The starting design is a 90-residue minibinder that sets a helix and three strands against a permease from Leptospira.

Target sequence, possibly one domain of the protein: MVANPKTSDTKDKSVSKDSKTKIQTSYAKNRKLKTSSVVTSSSAALPPIILKNHKGNWKPLELLWEESSGAVAPEFRYAKKYLLITDTKKIYLTRRVIKNGKLVLDETKEIQPKMYQKWMIALFEKGIHQLPMEEIPEEQVTGISYNFVTFRFSSTKSKFYYQLDEINQPNWEKKKEIIDYIERMKP

Starting binder sequence: SERPLRELEAFLRRFRGFRLRPVKMRVFRAGDFYYFAMLLEIEDSSGRVRFAAIQVRFRSLEEGRRQGREALRGNPAFLRALDRAFREVR

Structure prediction before any mutation:
């Protein structure tokens, strides 16, 4: 398979880009969404997710999901990288998959606004924005995969790590729901 | 090191609650060392299948094989794949 053109080097600027001059007062719209229907949800009311700024451009988003086999011989490599990113006018999903050392998927596609909205609503409902910024483990153990999700949406950031066998880790159920949902994203 | 299989044992122990299947297993030489590498399927209770891989380094084929058999005892599919990998070492 042809090599993918994407580099995944970290480029975290960690600088908040939110300007208070572009903050739309969406508080009034939130009050209109107070439904009278009986909600059996155990969750507090979720505020509406505003995906576009005042000018109608997409708010900046970078959602990165990586799972990898770590340091192994090339023919044993397994890796997945999904990257959902916005520019001002468009949304792109890149999916790159290596299985048995072979590149089996490497594509970047534009995502329709309705699908993007559906995904973002679901991710917020699962609490992706509520997870902490976890630190990368300092010691790299031979044969241990590194798996993580990084979420940057406007001024909101979260980042978490996981191992497939760590069901006792904090927030595992929430992490699992998020990871499983991201894996199902496709153009 | 005389304890390369501790890493393999620890690795497998981490997945004790999952259904595991060896996809590929190989022993190979690179420089002054031998390496054991394995790719495995991990199936959780919801039926989702993921993959994990491990690679460990060791110096002695005989000791590596002995410790590998010990680490994988009770796991026939893994033992068959291990025996094949040590027969085919390159």
């Amino acid at each position: 398979m042809v090599a993918n053109p994407k580099t995944s080097d970290t480029k975290d600027k960690s600088v908040s880009k939110d300007s208070k001059t572009k903050i739309q007062t969406s508080y009034a719209k939130n009050r209109k969404l107070k439904t009278s229907s009986v909600v059996t949800s155990s969750s507090a009311a979720l505020p509406p997710i505003i995906l576009k700024n005042h000018k109608g451009n997409w708010k900046p988003l970078e959602l990165l999901w990586e799972e990898s086999s770590g340091a192994v011989a090339p023919e044993f490599r397994y890796a997945k990288k999904y990257l959902l990113i916005t520019d001002t006018k468009k949304i792109y999903l890149t999916r790159r998959v290596i299985k048995n050392g072979k590149l089996v998927l490497d594509e970047t596609k534009e995502i329709q606004p309705k699908m993007y909205q559906k995904w973002m609503i679901a991710l917020f409902e699962k609490g992706i924005h509520q997870l902490p910024m976890e630190e990368i483990p300092e010691e790299q153990v031979t044969g241990i995969s590194y798996n993580f999700v990084t979420f940057r949406f406007s001024s909101t950031k979260s980042k978490f790590y996981y191992q497939l066998d760590e069901i006792n880790q904090p927030n595992w159920e929430k992490k699992k729901e998020i990871i499983d949902y991201i894996e199902r994203m496709k153009p | 090191s005389e304890r390369p299989l501790r890493e393999l044992e620890a690795f497998l122990r981490r997945f004790r609650g999952f259904r595991l299947r060896p996809v590929k297993m190989r022993v190979f030489r690179a420089g002054d060392f031998y390496y054991f590498a394995m790719l495995l399927e991990i199936e959780d209770s919801s039926g989702r299948v993921r993959f994990a891989a491990i690679q460990v380094r060791f110096r002695s084929l005989e000791e590596g094989r002995r410790q590998g058999r010990e680490a994988l005892r009770g796991n026939p599919a893994f033992l068959r794949a291990l025996d094949r990998a040590f027969r085919e070492v390159r």

All structures and binding outcomes here are computed predictions, and none has been measured.

The binder's first helix and the following loop place Arg14, Phe15 and Phe18 around target Asp165. On its strands, Lys24, Arg26 and Ala37 gather around target Phe76, while Phe28 and Gln55 meet target Ala73 and Phe51 lies against target Tyr78 and Lys99. Binder Asp44, Arg48 and Arg50 form salt bridges with a charged target helix bearing Lys176, Asp180 and Glu183.

## Variant 1: Asp44Leu

In the Asp44Leu variant, the binder's predicted hold on the target is stronger. Asp44 pairs with target Lys176, whereas leucine only grazes target Ile167. Binder Arg48 also loses its salt bridge to target Asp180 and settles against Arg184. The lost ion pairs may be worth little once the cost of shedding water is paid. This variant becomes the running best.

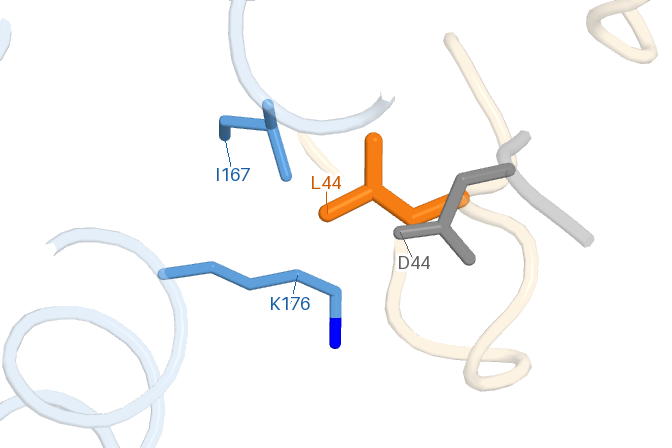
Asp44Leu, with the old side chain in gray, the new one in orange and target Ile167 and Lys176 in blue. Dashes in these pictures mark polar contacts in a single prediction; a bond that most other predictions lack is treated as absent in the text.

## Variant 2: Arg48Ser

For predicted binding to the target, Arg48Ser is beneficial. In the running best, Arg48 pairs with target Glu183 but also presses against the positive target Arg184. Serine reaches Glu183 through a hydrogen bond, so it probably keeps a useful partner while relieving repulsion. Ser48 is carried forward with Leu44.

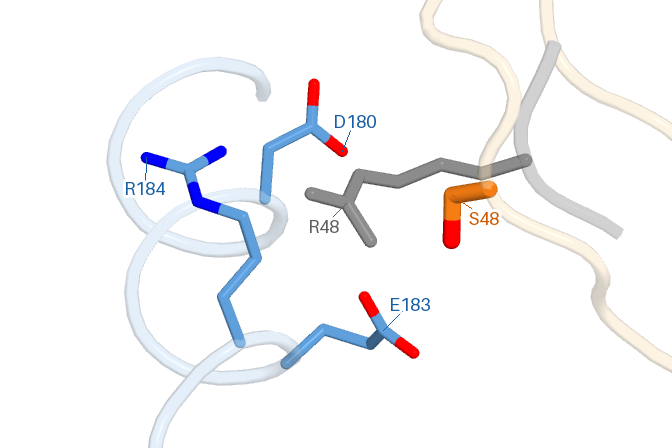
Arg48Ser beside target Asp180, Glu183 and Arg184.

## Variant 3: Phe51Gln

It seems that Phe51Gln, when placed in the running best, is inconsequential for modelled binding. Glutamine keeps the ring's contact with target Tyr78 and trades packing against Lys99 for a hydrogen bond to Asn100. Binder Leu39 gains target Phe76, while binder Phe18 leaves target Asp165. Gains and losses appear to cancel, and Phe51 stays.

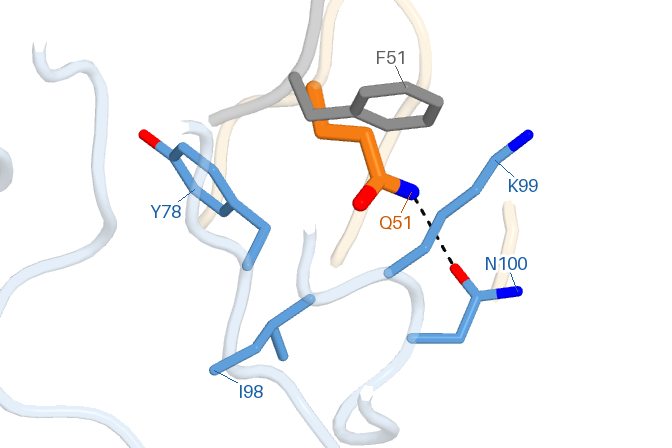
Phe51Gln among target Tyr78, Ile98, Lys99 and Asn100.

## Variant 4: Ala37Leu, Ala53Gln, Ile54Val

Together, Ala37Leu, Ala53Gln and Ile54Val seem to hurt predicted binding badly, leaving no reliable bound pose. Binder Ala37 sits against target Phe76, Ala53 skims that ring and target Val72, and Ile54 has only faint contacts. Enlarging both alanines may crowd a close fit, but no single substitution can be blamed, and none is kept.

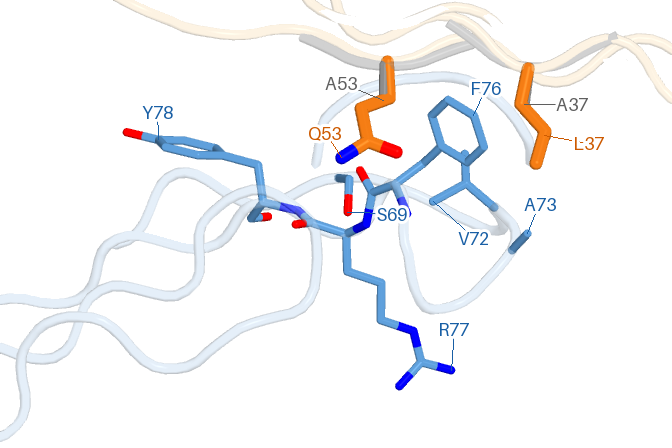
Ala53Gln and Ala37Leu laid onto the earlier design's pose, near target Val72, Phe76 and Tyr78.

## Variant 5: Ile54Leu

Under Ile54Leu, computed binding is essentially unaffected. Either side chain just brushes target Val72 and Gly143, so moving a branch on so peripheral a residue plausibly changes little. The running best retains Ile54.

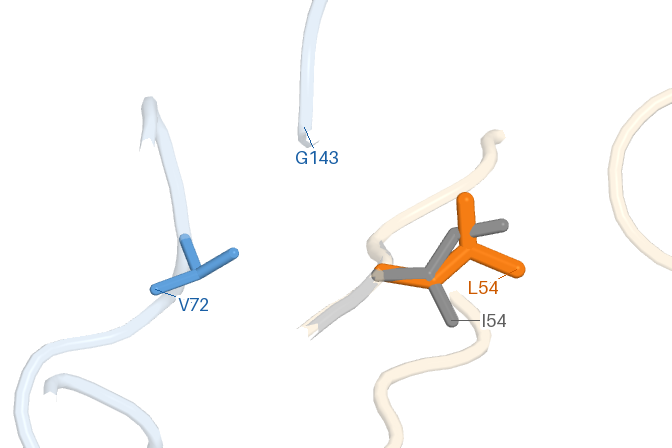
Ile54Leu next to target Val72 and Gly143.

## Variant 6: Phe18Met

In the Phe18Met variant, the binder's hold is predicted to be weaker. The loop phenylalanine covers target Asp165 and Asn168, while the slimmer methionine reaches only Asp165. In this setting, a new hydrogen bond from binder Ser46 to target Asp180 apparently fails to compensate. Phe18 remains.

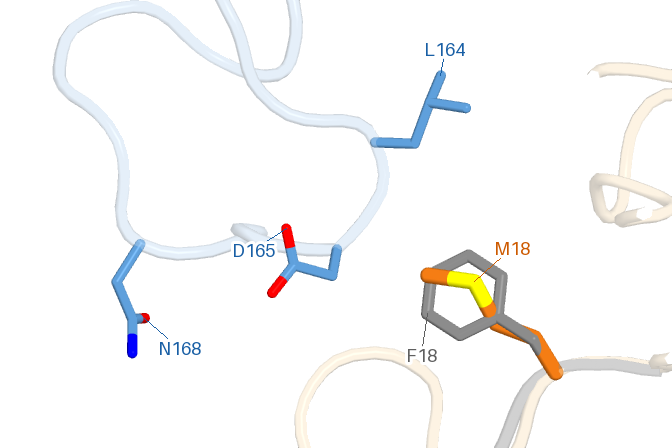
Phe18Met with target Leu164, Asp165 and Asn168.

## Variant 7: Ile42Val, Leu44Asp, Phe51Lys

For modelled binding, the combination of Ile42Val, Leu44Asp and Phe51Lys is highly detrimental, and the binder cannot be placed with confidence. It trims a light contact with target Leu164, undoes the earlier gain at binder position 44, and puts a positive charge where Phe51 meets target Lys99. Any of these could contribute, and all are dropped.

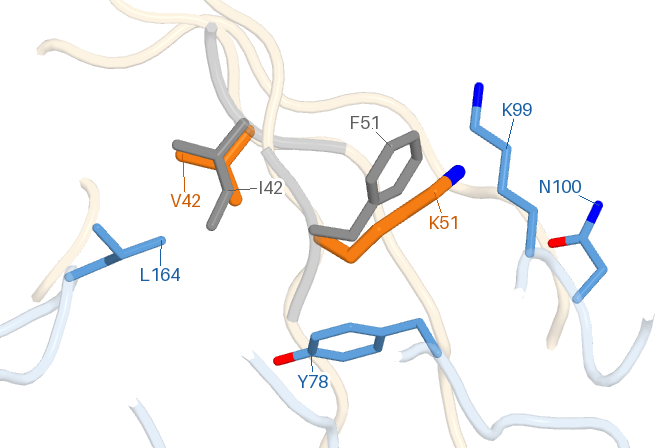
Phe51Lys and Ile42Val with target Tyr78, Lys99, Asn100 and Leu164.

## Variant 8: Ser45His, Ser46Arg, Arg50Tyr

It seems that Ser45His, Ser46Arg and Arg50Tyr are together very unfavorable to predicted binding, and no dependable pose emerges. The serines make only glancing contact with target Lys176 and Asp180, but binder Arg50 forms salt bridges with target Glu67 and Asp180 and rests on Leu164. Losing its charge is a plausible cause, though not tested alone. The variant is set aside.

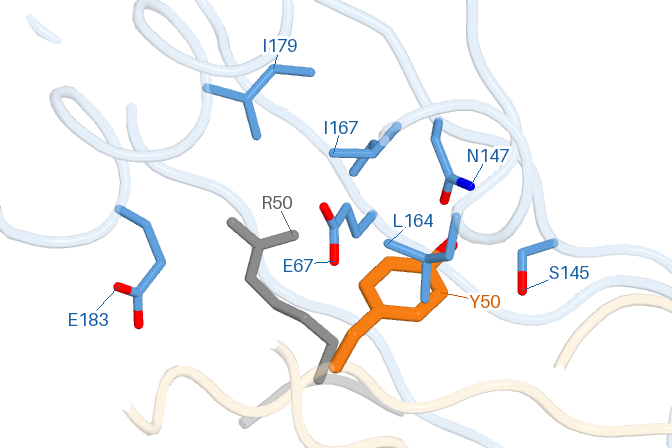
Arg50Tyr laid onto the earlier design's pose, near target Glu67, Leu164 and Glu183.

## Variant 9: Lys24Phe, Phe28Val, Ala53Lys

Lys24Phe, Phe28Val and Ala53Lys jointly seem to hurt computed binding severely, leaving the binder's placement uncertain. In the running best, Lys24 lies along target Phe76 and Phe28 covers target Ala73. The variant alters both and puts a long, charged side chain where Ala53 approaches the same patch. Lost packing or crowding could be responsible, and nothing is carried forward.

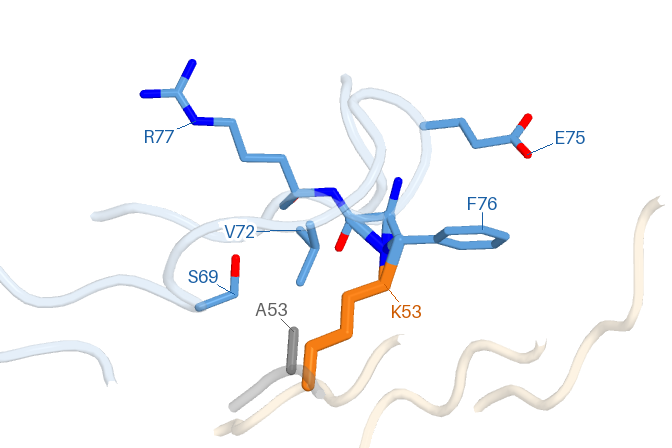
Ala53Lys near target Ser69, Val72, Glu75 and Phe76.

## Variant 10: Phe51Leu

Under Phe51Leu, predicted binding is worse. Leucine still meets target Tyr78 and Lys99 and adds a backbone hydrogen bond to Tyr78, but the pose shifts. Binder Arg26 gains packing against target Glu75, while binder Phe18 loses target Asp165 and binder Ser48 loses target Glu183. The cost may lie in these distant losses, and leucine is not adopted.

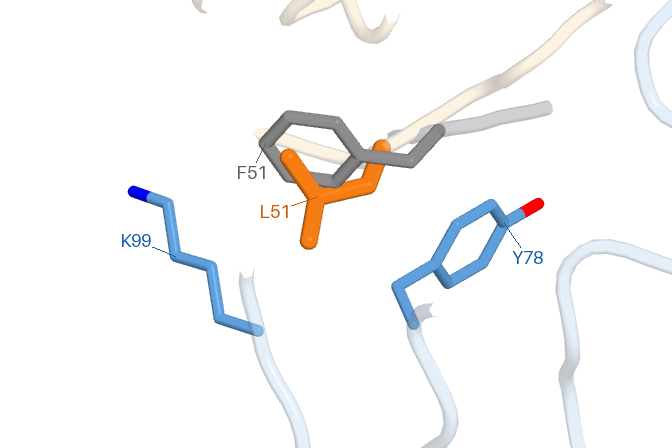
Phe51Leu against target Tyr78 and Lys99.

## Variant 11: Phe15Arg

In the Phe15Arg variant, the binder's expected hold is weaker. The phenylalanine on the binder's helix packs against target Leu164 and Asp165, whereas arginine hardly reaches either and forms no salt bridge. Despite the nearby acid, this spot seems to prefer a broad nonpolar surface. Phe15 stays.

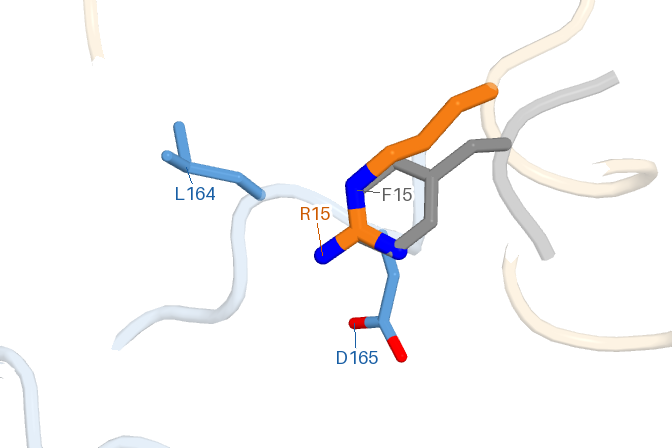
Phe15Arg facing target Leu164 and Asp165.

## Variant 12: Arg14Val, Phe15Asp, Phe51Ala

For computed binding, the set of Arg14Val, Phe15Asp and Phe51Ala is strongly detrimental. Both helix positions, previously against target Asp165, lose steady contact with the target, and Ala51 keeps target Tyr78 but not Lys99. The pose shifts, adding contacts with target Phe76 and Asp180. Lost packing and an acid introduced near Asp165 may share the blame. None of the three is kept.

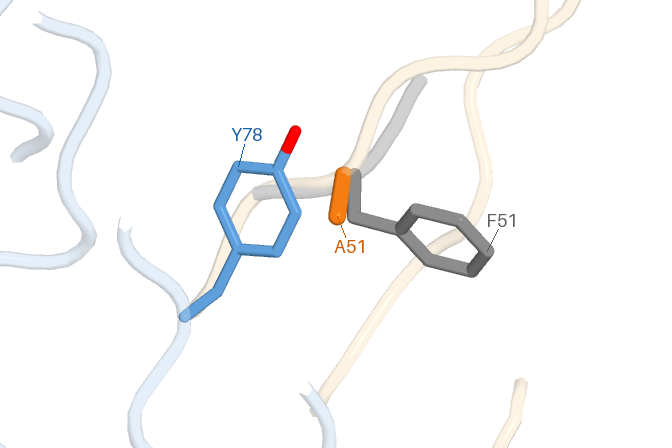
Phe51Ala at target Tyr78, with the old binder laid onto the new pose.

## Variant 13: Ala52Ser

It seems that Ala52Ser, placed in the running best, is very unfavorable to modelled binding. Both residues merely graze target Ser145, and the binder even gains contacts with target Asp180 and Val72. The contacts do not explain this large drop. Ala52 is retained.

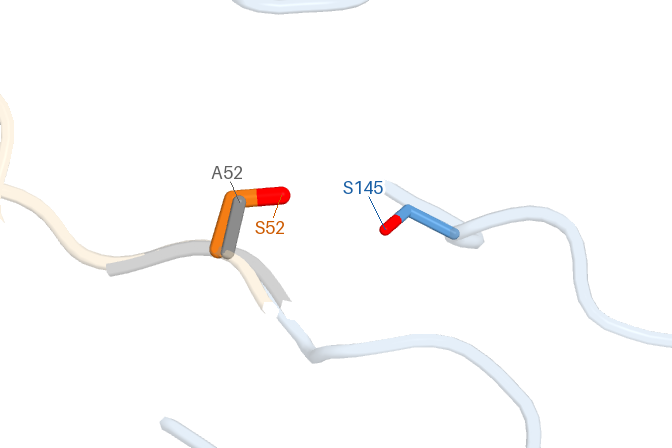
Ala52Ser beside target Ser145.

## Variant 14: Leu39Ile

Leu39Ile seems to hurt predicted binding. Isoleucine preserves leucine's packing against target Asn100 and adds Phe76, so lost contact is not the explanation. Its branch close to the backbone may fit less comfortably here. The running best keeps Leu39.

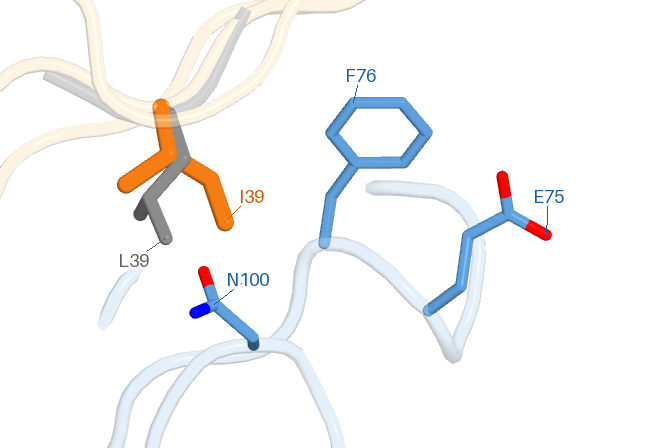
Leu39Ile near target Glu75, Phe76 and Asn100, with the old binder laid onto the new pose.

## Variant 15: Phe18Met, Phe51Gln, Ile54Leu

Under Phe18Met, Phe51Gln and Ile54Leu together, predicted binding is better, and all three enter the running best. Gln51 gives up target Lys99, stays against Tyr78 and now hydrogen-bonds to both the backbone and side chain of Asn100. Met18 keeps target Asp165 without Asn168, and Leu54 skims target Val72. Binder Leu39 gains target Phe76, though binder Arg50 comes near the like charge of target Lys80.

Singly, these substitutions were neutral or harmful. The backbone hydrogen bond, absent with Phe51Gln alone, may help explain the difference, but the credit belongs to the combination.

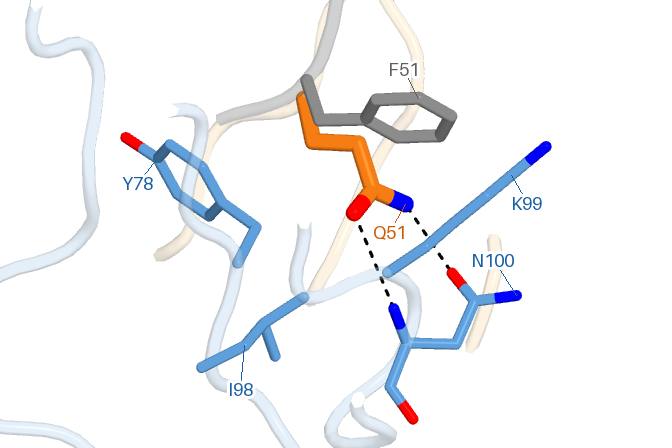
Phe51Gln with target Tyr78, Ile98, Lys99 and Asn100.

## Variant 16: Gln55Trp

In the Gln55Trp variant, the binder's modelled hold is far weaker. Glutamine rests on target Val72 and hydrogen-bonds to the backbone of Ala73, while tryptophan instead meets target Met1 and Val2. Binder Phe28 and Ala53 lose target Ala73 and Tyr78, respectively, although binder Val23 gains target Asn100. The bulky ring probably cannot reproduce glutamine's close polar fit, and Gln55 stays.

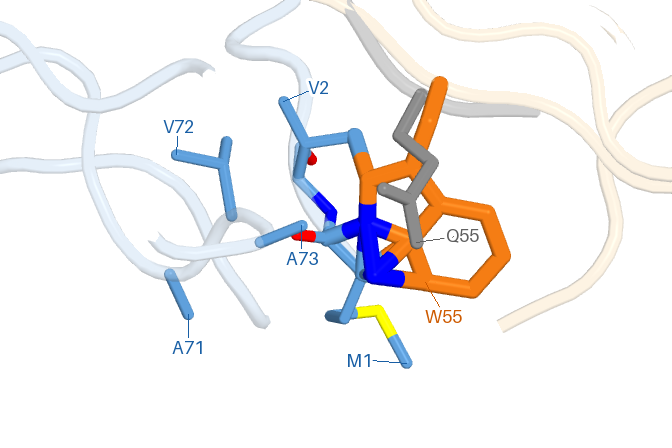
Gln55Trp with target Met1, Val2, Val72 and Ala73.

## Variant 17: Ile42Val, Leu44Asp, Ser48Arg

For predicted binding, combining Ile42Val, Leu44Asp and Ser48Arg is severely detrimental. The pose shifts, Val42 loses the faint contact with target Leu164, and Asp44 lands near the similarly negative target Glu166. Arg48 replaces serine's hydrogen bond with salt bridges to target Asp180 and Glu183, which do not rescue the variant. This agrees with the earlier preference for Leu44 and Ser48, though the effects cannot be separated. The running best stands.

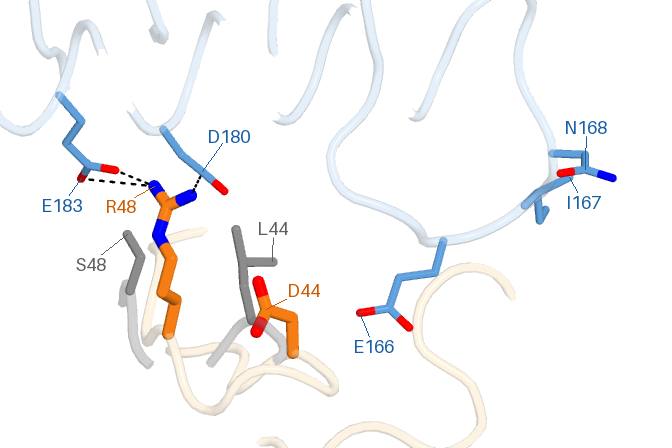
Ser48Arg and Leu44Asp near target Glu166, Ile167, Asp180 and Glu183.

## Variant 18: Leu39Val

It seems that Leu39Val is highly unfavorable to computed binding. Leucine spans target Phe76 and Asn100, but the shorter valine reaches only Phe76, and binder Gln51 loses its hydrogen bonds to Asn100. New contacts with target Glu166 do not compensate. Leucine's reach may support the neighboring polar contacts, and it is kept.

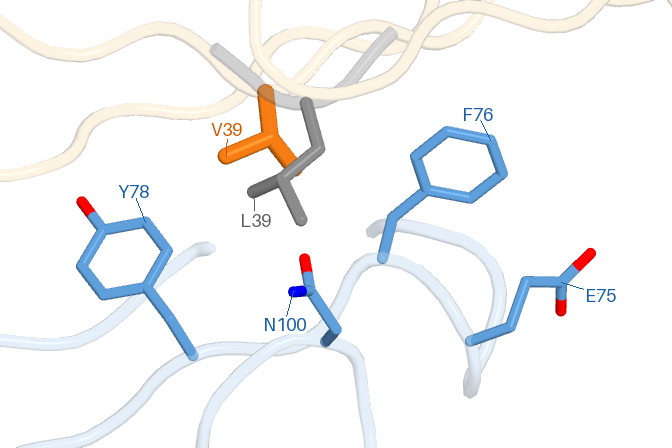
Leu39Val among target Glu75, Phe76, Tyr78 and Asn100.

## The resulting design

The overall best is variant 15, carrying Phe18Met, Asp44Leu, Arg48Ser, Phe51Gln and Ile54Leu. Its interface is confidently modelled, and its predicted binding is far better than that of the starting design.

Final binder sequence: SERPLRELEAFLRRFRGMRLRPVKMRVFRAGDFYYFAMLLEIELSSGSVRQAALQVRFRSLEEGRRQGREALRGNPAFLRALDRAFREVR

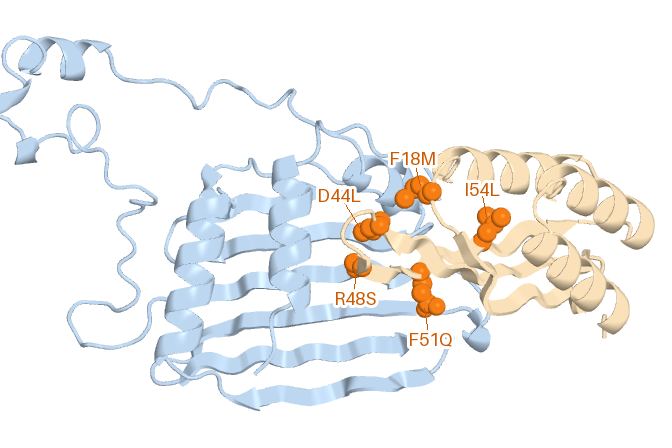
The whole final complex, with the target in pale blue, the binder in pale orange and side chains that differ from the start as orange spheres.

## What this target wants

The predictions favor a close-fitting sheet over target Val72, Ala73, Phe76 and Tyr78. Binder Lys24 and Arg26 lay long side chains against Phe76 while making polar contacts with target Glu75. Binder Phe28 covers target Ala73, and the amide of Gln55 bonds to its backbone. Alanine appears safest at binder positions 37, 52 and 53, though only position 52 was tested alone.

At target Asn100, the favored pair is binder Leu39 for packing and Gln51 for hydrogen bonds, with glutamine's advantage seen only alongside Met18 and Leu54. Near target Leu164 and Asp165, the predictions prefer phenylalanine to arginine at binder position 15. Toward the charged target helix, they favor nonpolar Leu44 and small, polar Ser48, with binder Arg50 supplying the salt bridges to target Glu67, Asp180 and Glu183.

The modelled outcomes argue against isoleucine or valine at binder position 39, leucine at 51, serine at 52 and tryptophan at 55. They also disfavor aspartate at 44 and arginine at 48, where the target mixes positive and negative residues and a salt bridge does not guarantee better predicted binding.